# Side-chain changes in a minibinder against a Staphylococcaceae arginase

Target, arginase from Staphylococcaceae: MSFEIDLIGATTAFGQGKPGVTFGPDALRMAGIVEMLEQNGHTVTDVGNIIGNYPHNFTKQNIKVTDDLKNLDEVRDYSEALAKATSSSVENNKFPLTIGGDHSLALGSLSGIAPHYDNLGVIWFDAHGDLNTAETSPSGNIHGMILAELLGVGNDKLTSVNGFNAKLKFENVVLIGIRDLDDGEKELIKEKNILTFSMSDVRILGLNEILNRTLKHLEHTDGLHLSFDVDSIDPMEVKGTGTKVPGGLFTSEVIMFMEELSKTNKLTSMDLVEVNPLLDEENKTAETAVHVTEYLFGKRTK

Starting minibinder, 75 residues: MKKKKRTIFVIAPVKNKKELRKKVKRVLKKRGIKLLKIQGIQYDEEKGEAAAFVAVEGYSKAEAREIKEELKKDE

Structure prediction before any mutation:
């Protein structure tokens, strides 16, 4: 299956406190993401980097706290701008591939994508749940709350991005690779019955069985979005990311998952997030991300 | 026989983006290293620094480290 892809750069670091993720989109471009997609038969339009109203610096910067949230206005502003770009992509029958940037960009990307579907399925491929609220968060960093905000839980300024609330339904989200949950996140998962596959589940079942269960769970959806956080991969293999948690996925496992997902022809949009070149060596994390992603877009091991 | 192509992430003290381009070109020319591309230039006005991805040909890993260190120095 070939796609008409809009490559959308989300140069945002507002959802977390470490500099460097603003370079993630260009790190992925330099790692050959456009060339990889074209070599696999896709048409790519690189729409550039989305510019919000607030500047970034790549050094440590002041953090503004509003309602116990770090950089609330900045995340909201950036999310509104990004939502316009992803919405336009879907309106033109293209595949929005958003490259980031910290995971808070998902508020923007999915706020633009979700309205175009009756039931958008989402695979949240991440070490973290991103299901905190201001009340449950230990840090106040919005990148750890963004899935809750997309589900309509949290601060009204964020849940209402793009003019409406509850972008995603709880039953349409599947978490995979989870190994770092706060107590408030565990409570929300239990309360809302959010399908979650921890790293323990990965070791018992294998990613192929988890994919099969995920696809069955999401069989009623009319779109499928992959939110791929590179911190889902073990820190021994991915060093250029800000919130490392040991005991993660190996690239060989991710490749198998990407290849099997690709064969379903169900994927309609994707975010690739949390690449941080300031924490990396010679762009290796972006190169790994492009390498594993190539299997999602047509490369095969056999 | 075959020259290595590498992408390095560089940070340098400069007054603007144009100075980063000039400094990168000067350091690479001095070392006999072919510049292929500079991309993703960002400038931090508060610190007086710029950062970019630099694609080069004809250098080793040891030279990559030396280039990054030379670029970090004030002129």
């Amino acid at each position: 299956m070939s796609f008409e892809i809009d490559l959308i750069g989300a140069t945002t670091a507002f959802g977390q406190g470490k500099p460097g993720v603003t370079f993630g989109p260009d790190a992925l471009r330099m790692a050959g993401i456009v060339e990889m997609l074209e070599q696999n038969g896709h048409t790519v339009t690189d729409v550039g980097n989305i510019i919000g109203n607030y500047p970034h610096n790549f050094t440590k910067q002041n953090i503004k706290v509003t309602d116990d949230l770090k950089n609330l206005d900045e995340v909201r502003d950036y999310s509104e701008a990004l939502a316009k770009a992803t919405s336009s992509s879907v309106e033109n029958n293209k595949f929005p591939l958003t490259i980031g940037g910290d995971h808070s960009l998902a508020l923007g990307s999915l706020s633009g994508i979700a309205p175009h579907y009756d039931n958008l399925g989402v695979i949240w491929f991440d070490a973290h749940g991103d299901l905190n609220t201001a009340e449950t968060s230990p840090s106040g960093n919005i990148h750890g709350m963004i899935l809750a905000e997309l589900l309509g839980v949290g601060n009204d300024k964020l849940t209402s991005v793009n003019g409406f609330n509850a972008k995603l339904k709880f039953e349409n989200v599947v978490l995979i690779g989870i190994r770092d949950l706060d107590d408030g996140e565990k409570e929300l998962i239990k309360e809302k019955n959010i399908l979650t596959f921890s790293m323990s589940d990965v070791r018992i079942l294998g990613l192929n069985e988890i994919l099969n269960r995920t696809l069955k769970h999401l069989e009623h959806t009319d779109g499928l979005h992959l939110s791929f956080d590179v911190d889902s991969i073990d820190p021994m293999e991915v060093k250029g990311t800000g919130t490392k948690v040991p005991g993660g996925l190996f690239t060989s496992e991710v490749i198998m998952f990407m290849e099997e997902l690709s064969k379903t022809n169900k994927l309609t949009s994707m975010d690739l997030v949390e690449v941080n070149p300031l924490l990396d060596e010679e762009n290796k994390t972006a190169e790994t991300a492009v390498h594993v992603t190539e299997y999602l877009f047509g490369k095969r091991t056999k | 026989m075959k020259k290595k192509k590498r992408t390095i992430f560089v940070i340098a003290p400069v007054k603007n983006k144009k100075e980063l381009r000039k400094k990168v070109k000067r350091v690479l020319k001095k070392r006999g290293i072919k510049l292929l591309k500079i991309q993703g230039i960002q400038y931090d006005e508060e610190k007086g620094e710029a950062a970019a991805f630099v694609a080069v040909e004809g250098y080793s890993k040891a030279e990559a480290r030396e280039i990054k260190e030379e670029l970090k120095k004030d002129e």

The target site combined a nonpolar surface (Phe23, Ala27, Met30, Pro277 and Leu278) with polar neighbours such as Thr22, Asp26 and Arg29. Target loops contributed Phe58 and Thr59, as well as Glu281, Glu282 and Asn283. The binder faced this site mainly with its β-strands.

All structures and effects described here are model predictions, plausible but not verified by experiment. Each variant was made from, and compared with, the best design so far, termed the incumbent.

## R6M and E49W

In the starting binder, Arg6 formed a salt bridge with target Glu282, while Glu49 grazed target Phe58 and Thr59. Introducing R6M and E49W left predicted affinity about the same, and neither was kept. Met6 found no steady partner, and Trp49 remained at the fringe of the interface despite its size. The salt bridge therefore seemed dispensable here, unless its loss was offset.

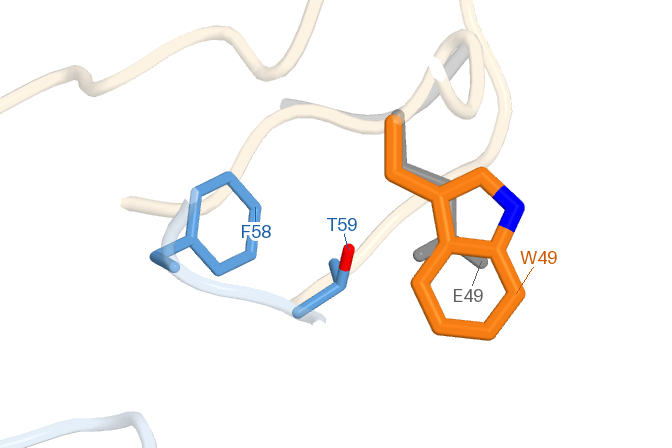
E49W beside target Phe58 and Thr59, with the old side chain in gray, the new one in orange and target residues in blue. The close-ups each come from a single predicted structure, whose polar contacts are dashed; the text follows the consensus of the predictions, so the two can differ.

## T7V and A55L

Binder Thr7, on strand 1, rested against target Met30, which Ala55 on strand 4 only brushed. Together, T7V and A55L were predicted to stabilize the complex, and this variant became the incumbent. Both positions kept similar contacts, while binder Gln39 and Gln42 gained packing against target Asp26 and Thr22, respectively. Valine replaces threonine's hydroxyl with a methyl group, which plausibly suited the nonpolar methionine, although the two changes were not separated.

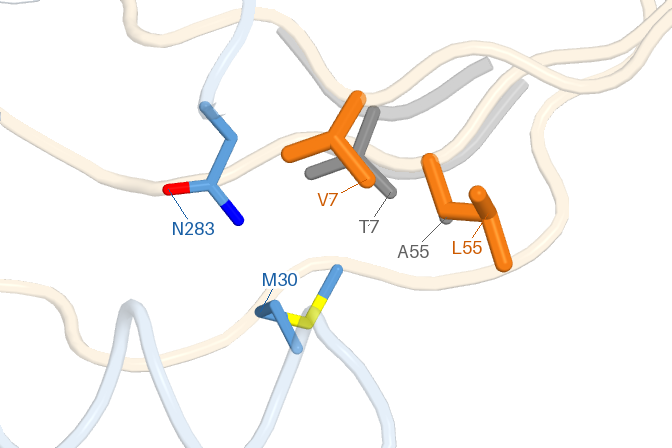
T7V and A55L with target Met30 and Asn283.

## V7S and Q39Y

V7S and Q39Y replaced binder residues that both touched target Met30, with Gln39 also hydrogen bonding to target Asp26. Predicted affinity decreased, so the incumbent stood. Ser7 and Tyr39 still reached Met30, but the bond to Asp26 was gone. Either that loss or the placement of a small polar serine against methionine could have been responsible.

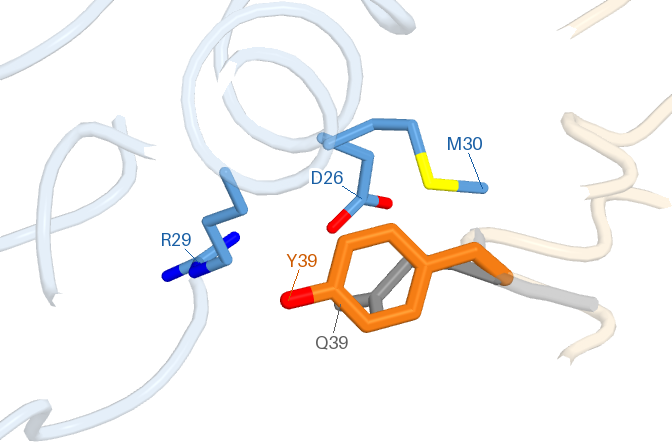
Q39Y with target Asp26, Arg29 and Met30.

## F9L and Q42R

Binder Phe9 lay against target Phe23 and Leu278; Gln42, on strand 3, hydrogen bonded to target Thr22 and contacted Phe23 and Phe58. With F9L and Q42R, predicted affinity increased, and both were carried forward. Leu9 additionally reached target Pro277, Arg42 preserved the glutamine's contacts, and binder Ile11 settled against Phe23, although binder Asp44 lost its hydrogen bonds to target Thr59. Leucine may have fitted the nonpolar patch better, and arginine may have complemented the nearby target Asp26.

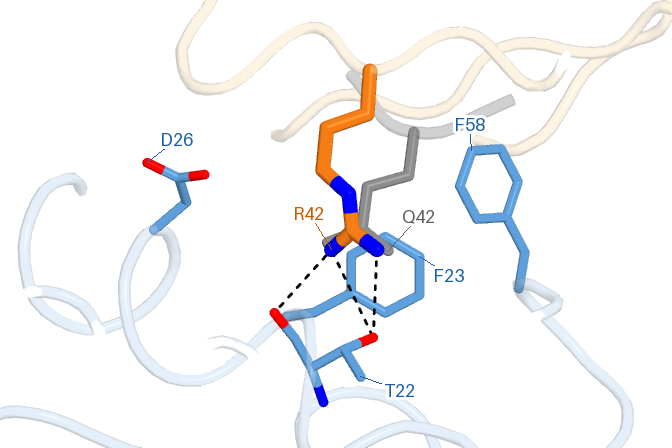
Q42R with target Thr22, Phe23, Asp26 and Phe58.

## K4Y and Q39F

K4Y altered a binder lysine that skimmed target Glu282, and Q39F a glutamine then lying against target Arg29 and Met30. The complex was predicted to be about as stable as before, and the incumbent was retained. Tyr4 made no lasting contact, whereas Phe39 covered target Asp26, Arg29 and Met30. Position 39 apparently had room for a ring, without clear benefit.

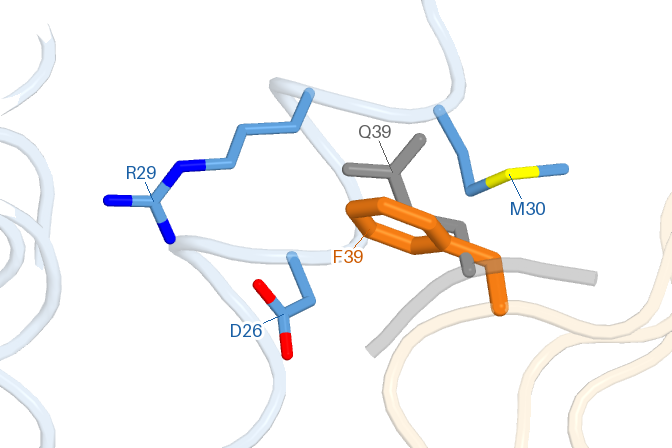
Q39F with target Asp26, Arg29 and Met30.

## R6E and F53Y

Binder Arg6 paired with target Glu282, and Phe53, on strand 4, sat among target Phe23, Asp26, Ala27, Met30 and Pro277. R6E with F53Y was predicted to destabilize the complex severely and was discarded. The binder could not be placed with confidence, so its new contacts were unknown. On chemical grounds, Glu6 might have repelled Glu282, and the tyrosine hydroxyl might have been costly to bury.

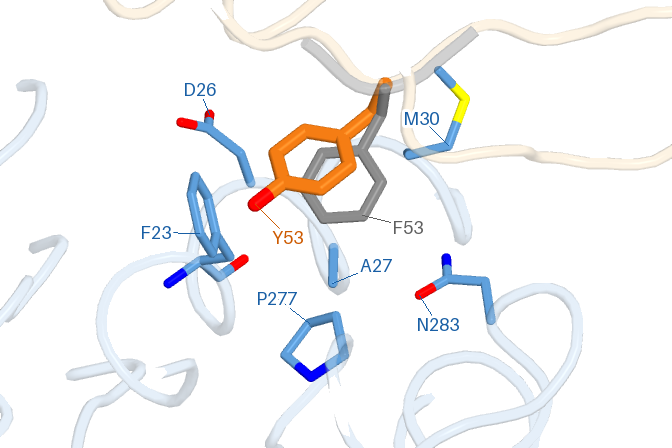
F53Y, laid onto the earlier design's pose, with target Phe23, Asp26, Ala27, Met30 and Pro277.

## D44E and E49K

D44E and E49K changed acidic binder residues on strands 3 and 4, both resting on target Phe58. Predicted affinity decreased sharply, and neither change was adopted. The longer Glu44 reached target Asn57, Phe58 and Thr59, hydrogen bonding to the last, but Lys49 hardly met this loop and binder Ile11 left target Phe23. These mixed contacts did not explain so large a decline.

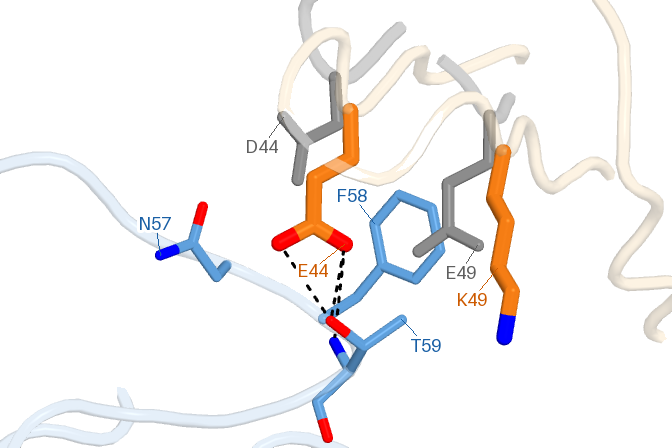
D44E and E49K with target Asn57, Phe58 and Thr59.

## K37Y and F53W

Binder Lys37, on strand 2, touched target Met30 and formed a salt bridge with target Glu35, while Phe53 occupied the patch around target Ala27. A large decrease in predicted affinity followed K37Y and F53W, leaving the incumbent in place. No reliable binding arrangement emerged. Tryptophan may have been too bulky for the patch, and tyrosine could not supply the lysine's charge, but neither cause was isolated.

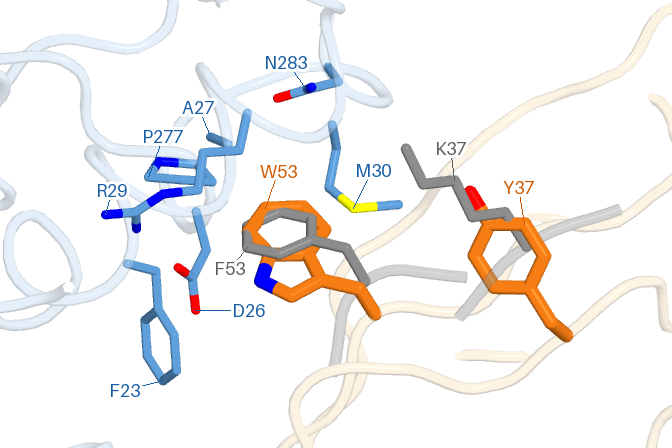
F53W and K37Y with target residues including Phe23, Ala27, Arg29 and Met30.

## L55A and K72E

L55A restored the original alanine where binder Leu55 now leaned on target Met30, and K72E reversed a charge on binder helix 2 that had no steady target partner. The pair was predicted to stabilize the complex, giving a new incumbent. Ala55 still met Met30, Glu72 stayed out of contact, and binder Gln39 regained packing on target Asp26. The contacts offered no clear cause, but suggested that leucine's bulk was unnecessary at position 55.

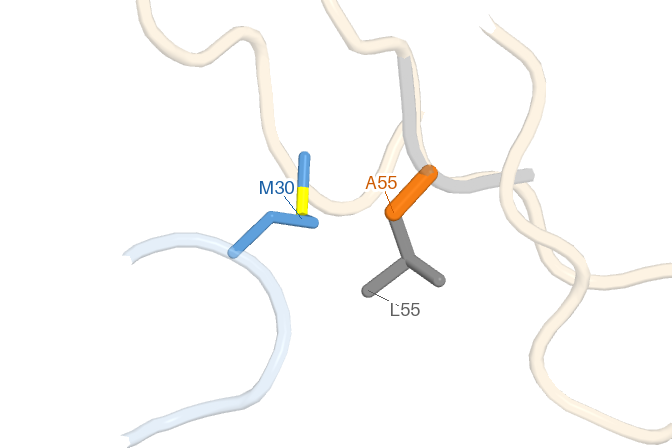
L55A with target Met30.

## L9V and K47R

Binder Leu9 spanned target Phe23, Pro277 and Leu278, whereas the binder's loop residue Lys47 scarcely reached target Thr59. L9V and K47R decreased predicted affinity and were dropped. Val9 lost Phe23 and only grazed Pro277 and Leu278, while Arg47 remained peripheral. The likeliest reading was that valine was too short to fill the space leucine had occupied.

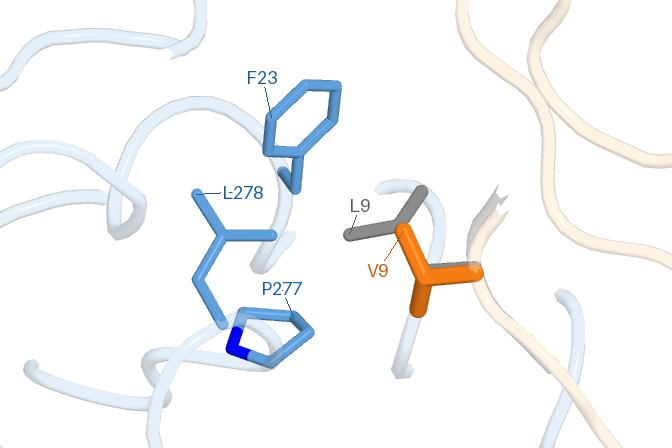
L9V with target Phe23, Pro277 and Leu278.

## V7A and L9F

V7A shortened the binder valine touching target Met30 and Asn283, and L9F replaced the leucine against target Phe23, Pro277 and Leu278. This combination was predicted to destabilize the complex and was not retained. Ala7 lost Met30; Phe9 kept the leucine's partners, but binder Ile11 parted from Phe23. Reduced cover of Met30, or a ring that disturbed neighbouring packing, could each have contributed.

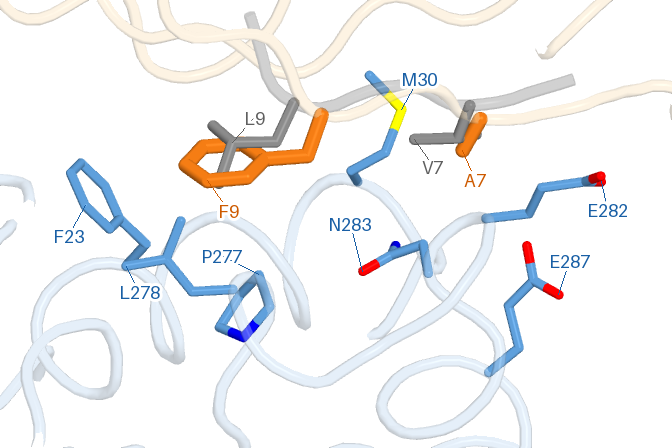
L9F and V7A with target residues including Phe23, Met30, Pro277, Leu278 and Asn283.

## Q39Y and F53V

Binder Gln39 hydrogen bonded to target Asp26 and lay along Arg29 and Met30, while binder Phe53 bridged the target surface from Phe23 to Met30 and Pro277. Under Q39Y and F53V, predicted affinity decreased greatly, and the incumbent stayed. Tyr39 lost Asp26, and Val53 held only Met30. Valine probably left much of the nonpolar patch unfilled, a loss that new contacts between binder Lys5 and Met30 apparently could not repair.

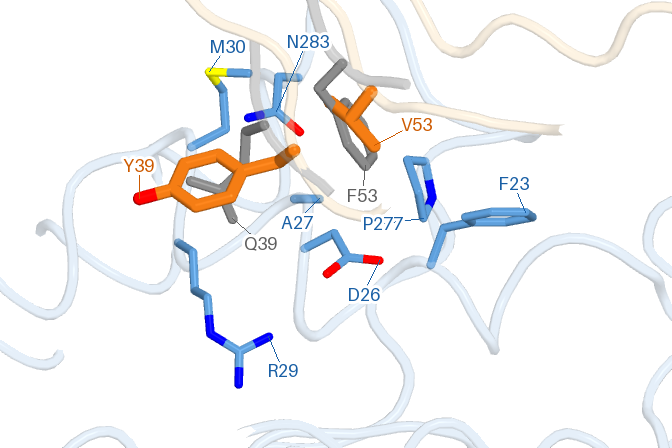
F53V and Q39Y with target residues including Phe23, Asp26, Arg29, Met30 and Pro277.

## I11S and A51V

Binder Ile11 and Ala51, on strands 1 and 4, both contacted target Phe23 and Phe58. I11S and A51V were predicted to destabilize the complex strongly and were rejected. Ser11 had no persistent contact, Val51 still met both rings, and binder Glu49 lost Phe58. Removing a hydrophobic partner of these rings was a plausible cause, although crowding by valine could not be excluded.

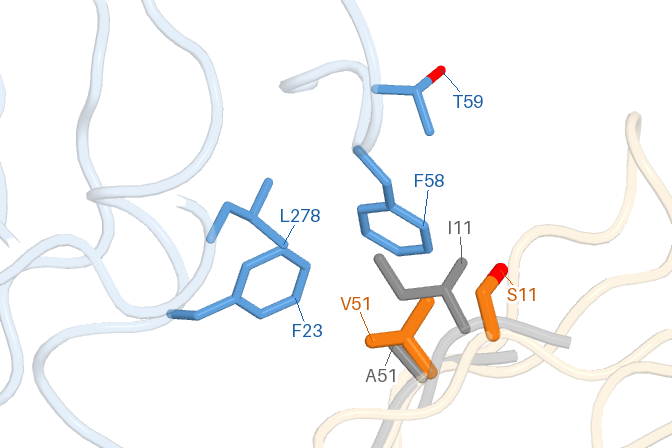
A51V and I11S with target Phe23, Phe58, Thr59 and Leu278.

## L9R and R42E

L9R replaced the binder leucine on target Phe23, Pro277 and Leu278, and R42E the arginine that engaged target Thr22, Phe23 and Phe58. The result was a steep decrease in predicted affinity, and the variant was set aside. Arg9 lost Pro277, while Glu42 kept only Phe58 and lay near the like-charged target Asp26. A charge on the nonpolar patch and repulsion between carboxylates were both likely penalties.

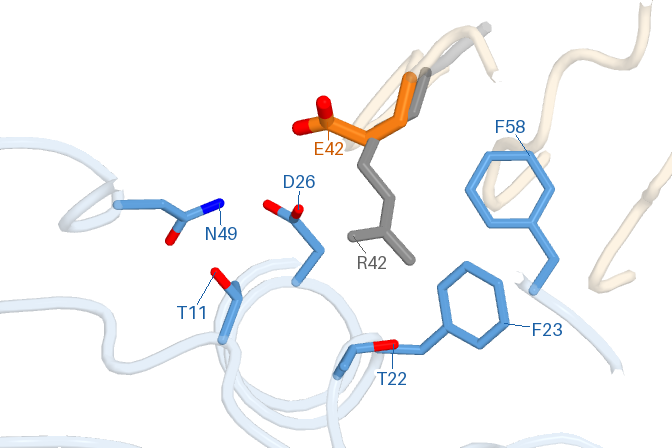
R42E with target residues including Thr22, Phe23, Asp26 and Phe58.

## G40A and R42Y

Gly40, in a binder loop, lightly touched target Asp26, and binder Arg42 hydrogen bonded to target Thr22 while lying against Phe23 and Phe58. G40A with R42Y markedly decreased predicted affinity, so neither was kept. Ala40 had no stable contact, and Tyr42 retained only Phe58. The rigid ring probably could not reproduce arginine's reach to Thr22, and replacing glycine may also have strained the loop.

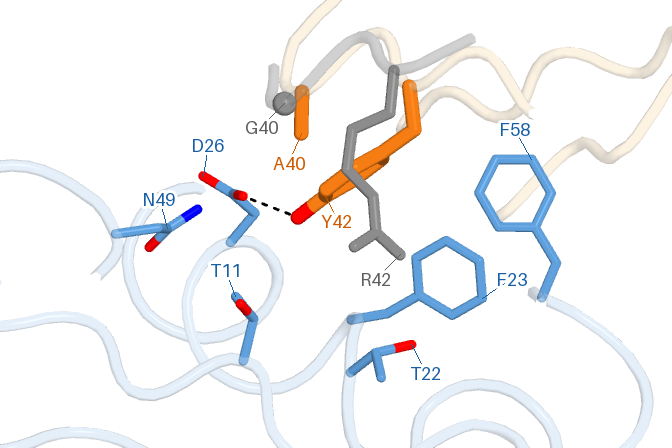
R42Y and G40A with target residues including Thr22, Phe23, Asp26 and Phe58.

## R6S and K61R

Binder Arg6 and Lys61 formed salt bridges with target Glu282 and Glu281, respectively, with Lys61, on helix 2, also near target Lys284. R6S and K61R were predicted to destabilize the complex, and the incumbent held. Ser6 only brushed Glu282, Arg61 kept its bridge and added packing on Glu282, and binder Gln39 lost target Asp26. Because the R6M variant had tolerated losing the same salt bridge, that loss alone was an incomplete explanation.

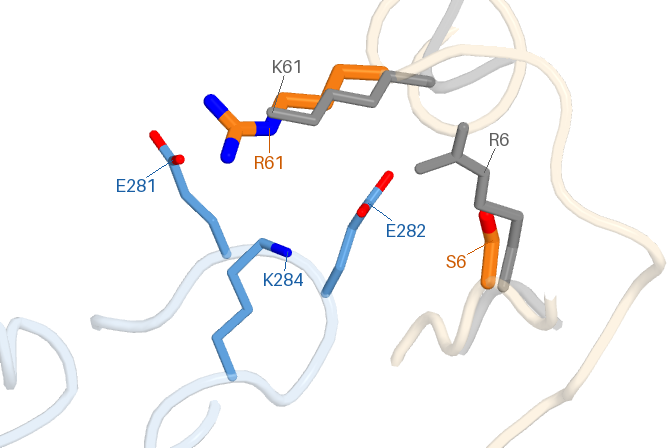
K61R and R6S with target Glu281, Glu282 and Lys284.

## F53M and K61R

F53M replaced the binder ring set among target Phe23, Asp26, Ala27, Met30 and Pro277, and K61R the lysine paired with target Glu281. Predicted affinity was essentially unchanged, and the incumbent remained. Met53 kept Ala27, Met30 and Pro277, while Arg61 preserved the salt bridge and touched target Glu282. A flexible hydrophobic chain thus seemed able to stand in for the ring, though Arg61 may have masked a cost.

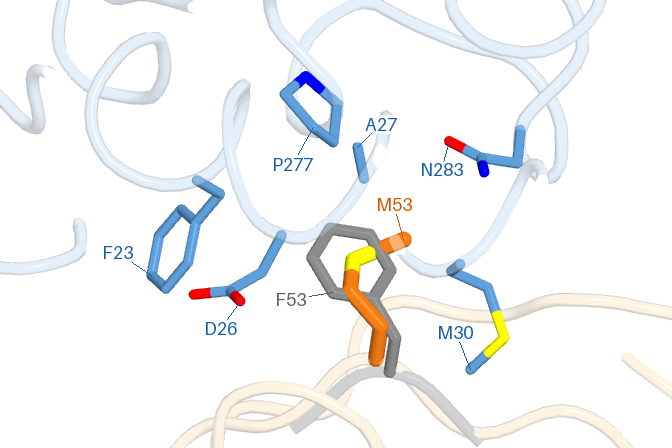
F53M with target residues including Phe23, Asp26, Ala27, Met30 and Pro277.

## The final design: T7V, F9L, Q42R and K72E

The best design overall was the incumbent established by L55A and K72E: MKKKKRVILVIAPVKNKKELRKKVKRVLKKRGIKLLKIQGIRYDEEKGEAAAFVAVEGYSKAEAREIKEELEKDE

Its predicted affinity was far higher than that of the starting design, and its interface was modelled with confidence.

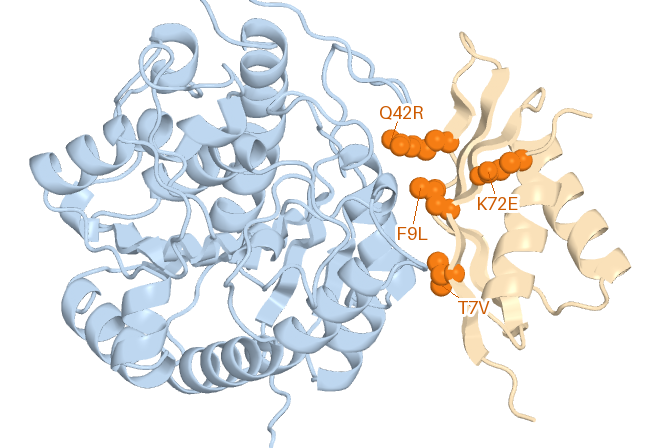
The whole final complex, with the target in pale blue, the binder in pale orange and side chains that differ from the start as orange spheres.

## What the target wants from a binder

The predictions favored well-fitted hydrophobic side chains on binder strands 1 and 4, although paired changes left individual preferences inferred. Val7 covered target Met30, Leu9 filled the target's Phe23, Pro277 and Leu278 patch, and Ile11 and Ala51 met target Phe23 and Phe58. Binder position 53 suited phenylalanine or methionine, and alanine sufficed at 55.

Around this core, the predictions favored binder Arg42 hydrogen bonding to target Thr22, and binder Gln39 to target Asp26. Basic residues at binder positions 6 and 61 complemented the target's acidic loop, with less certain benefit.

The features to avoid, judging from variants with lower predicted affinity, were serine or alanine at binder position 7; valine, phenylalanine or arginine at 9; serine at 11; tyrosine at 39 or 42; glutamate at 6 or 42; and valine, tyrosine or tryptophan at 53. The D44E and E49K pair was also disfavored, despite its added hydrogen bonds.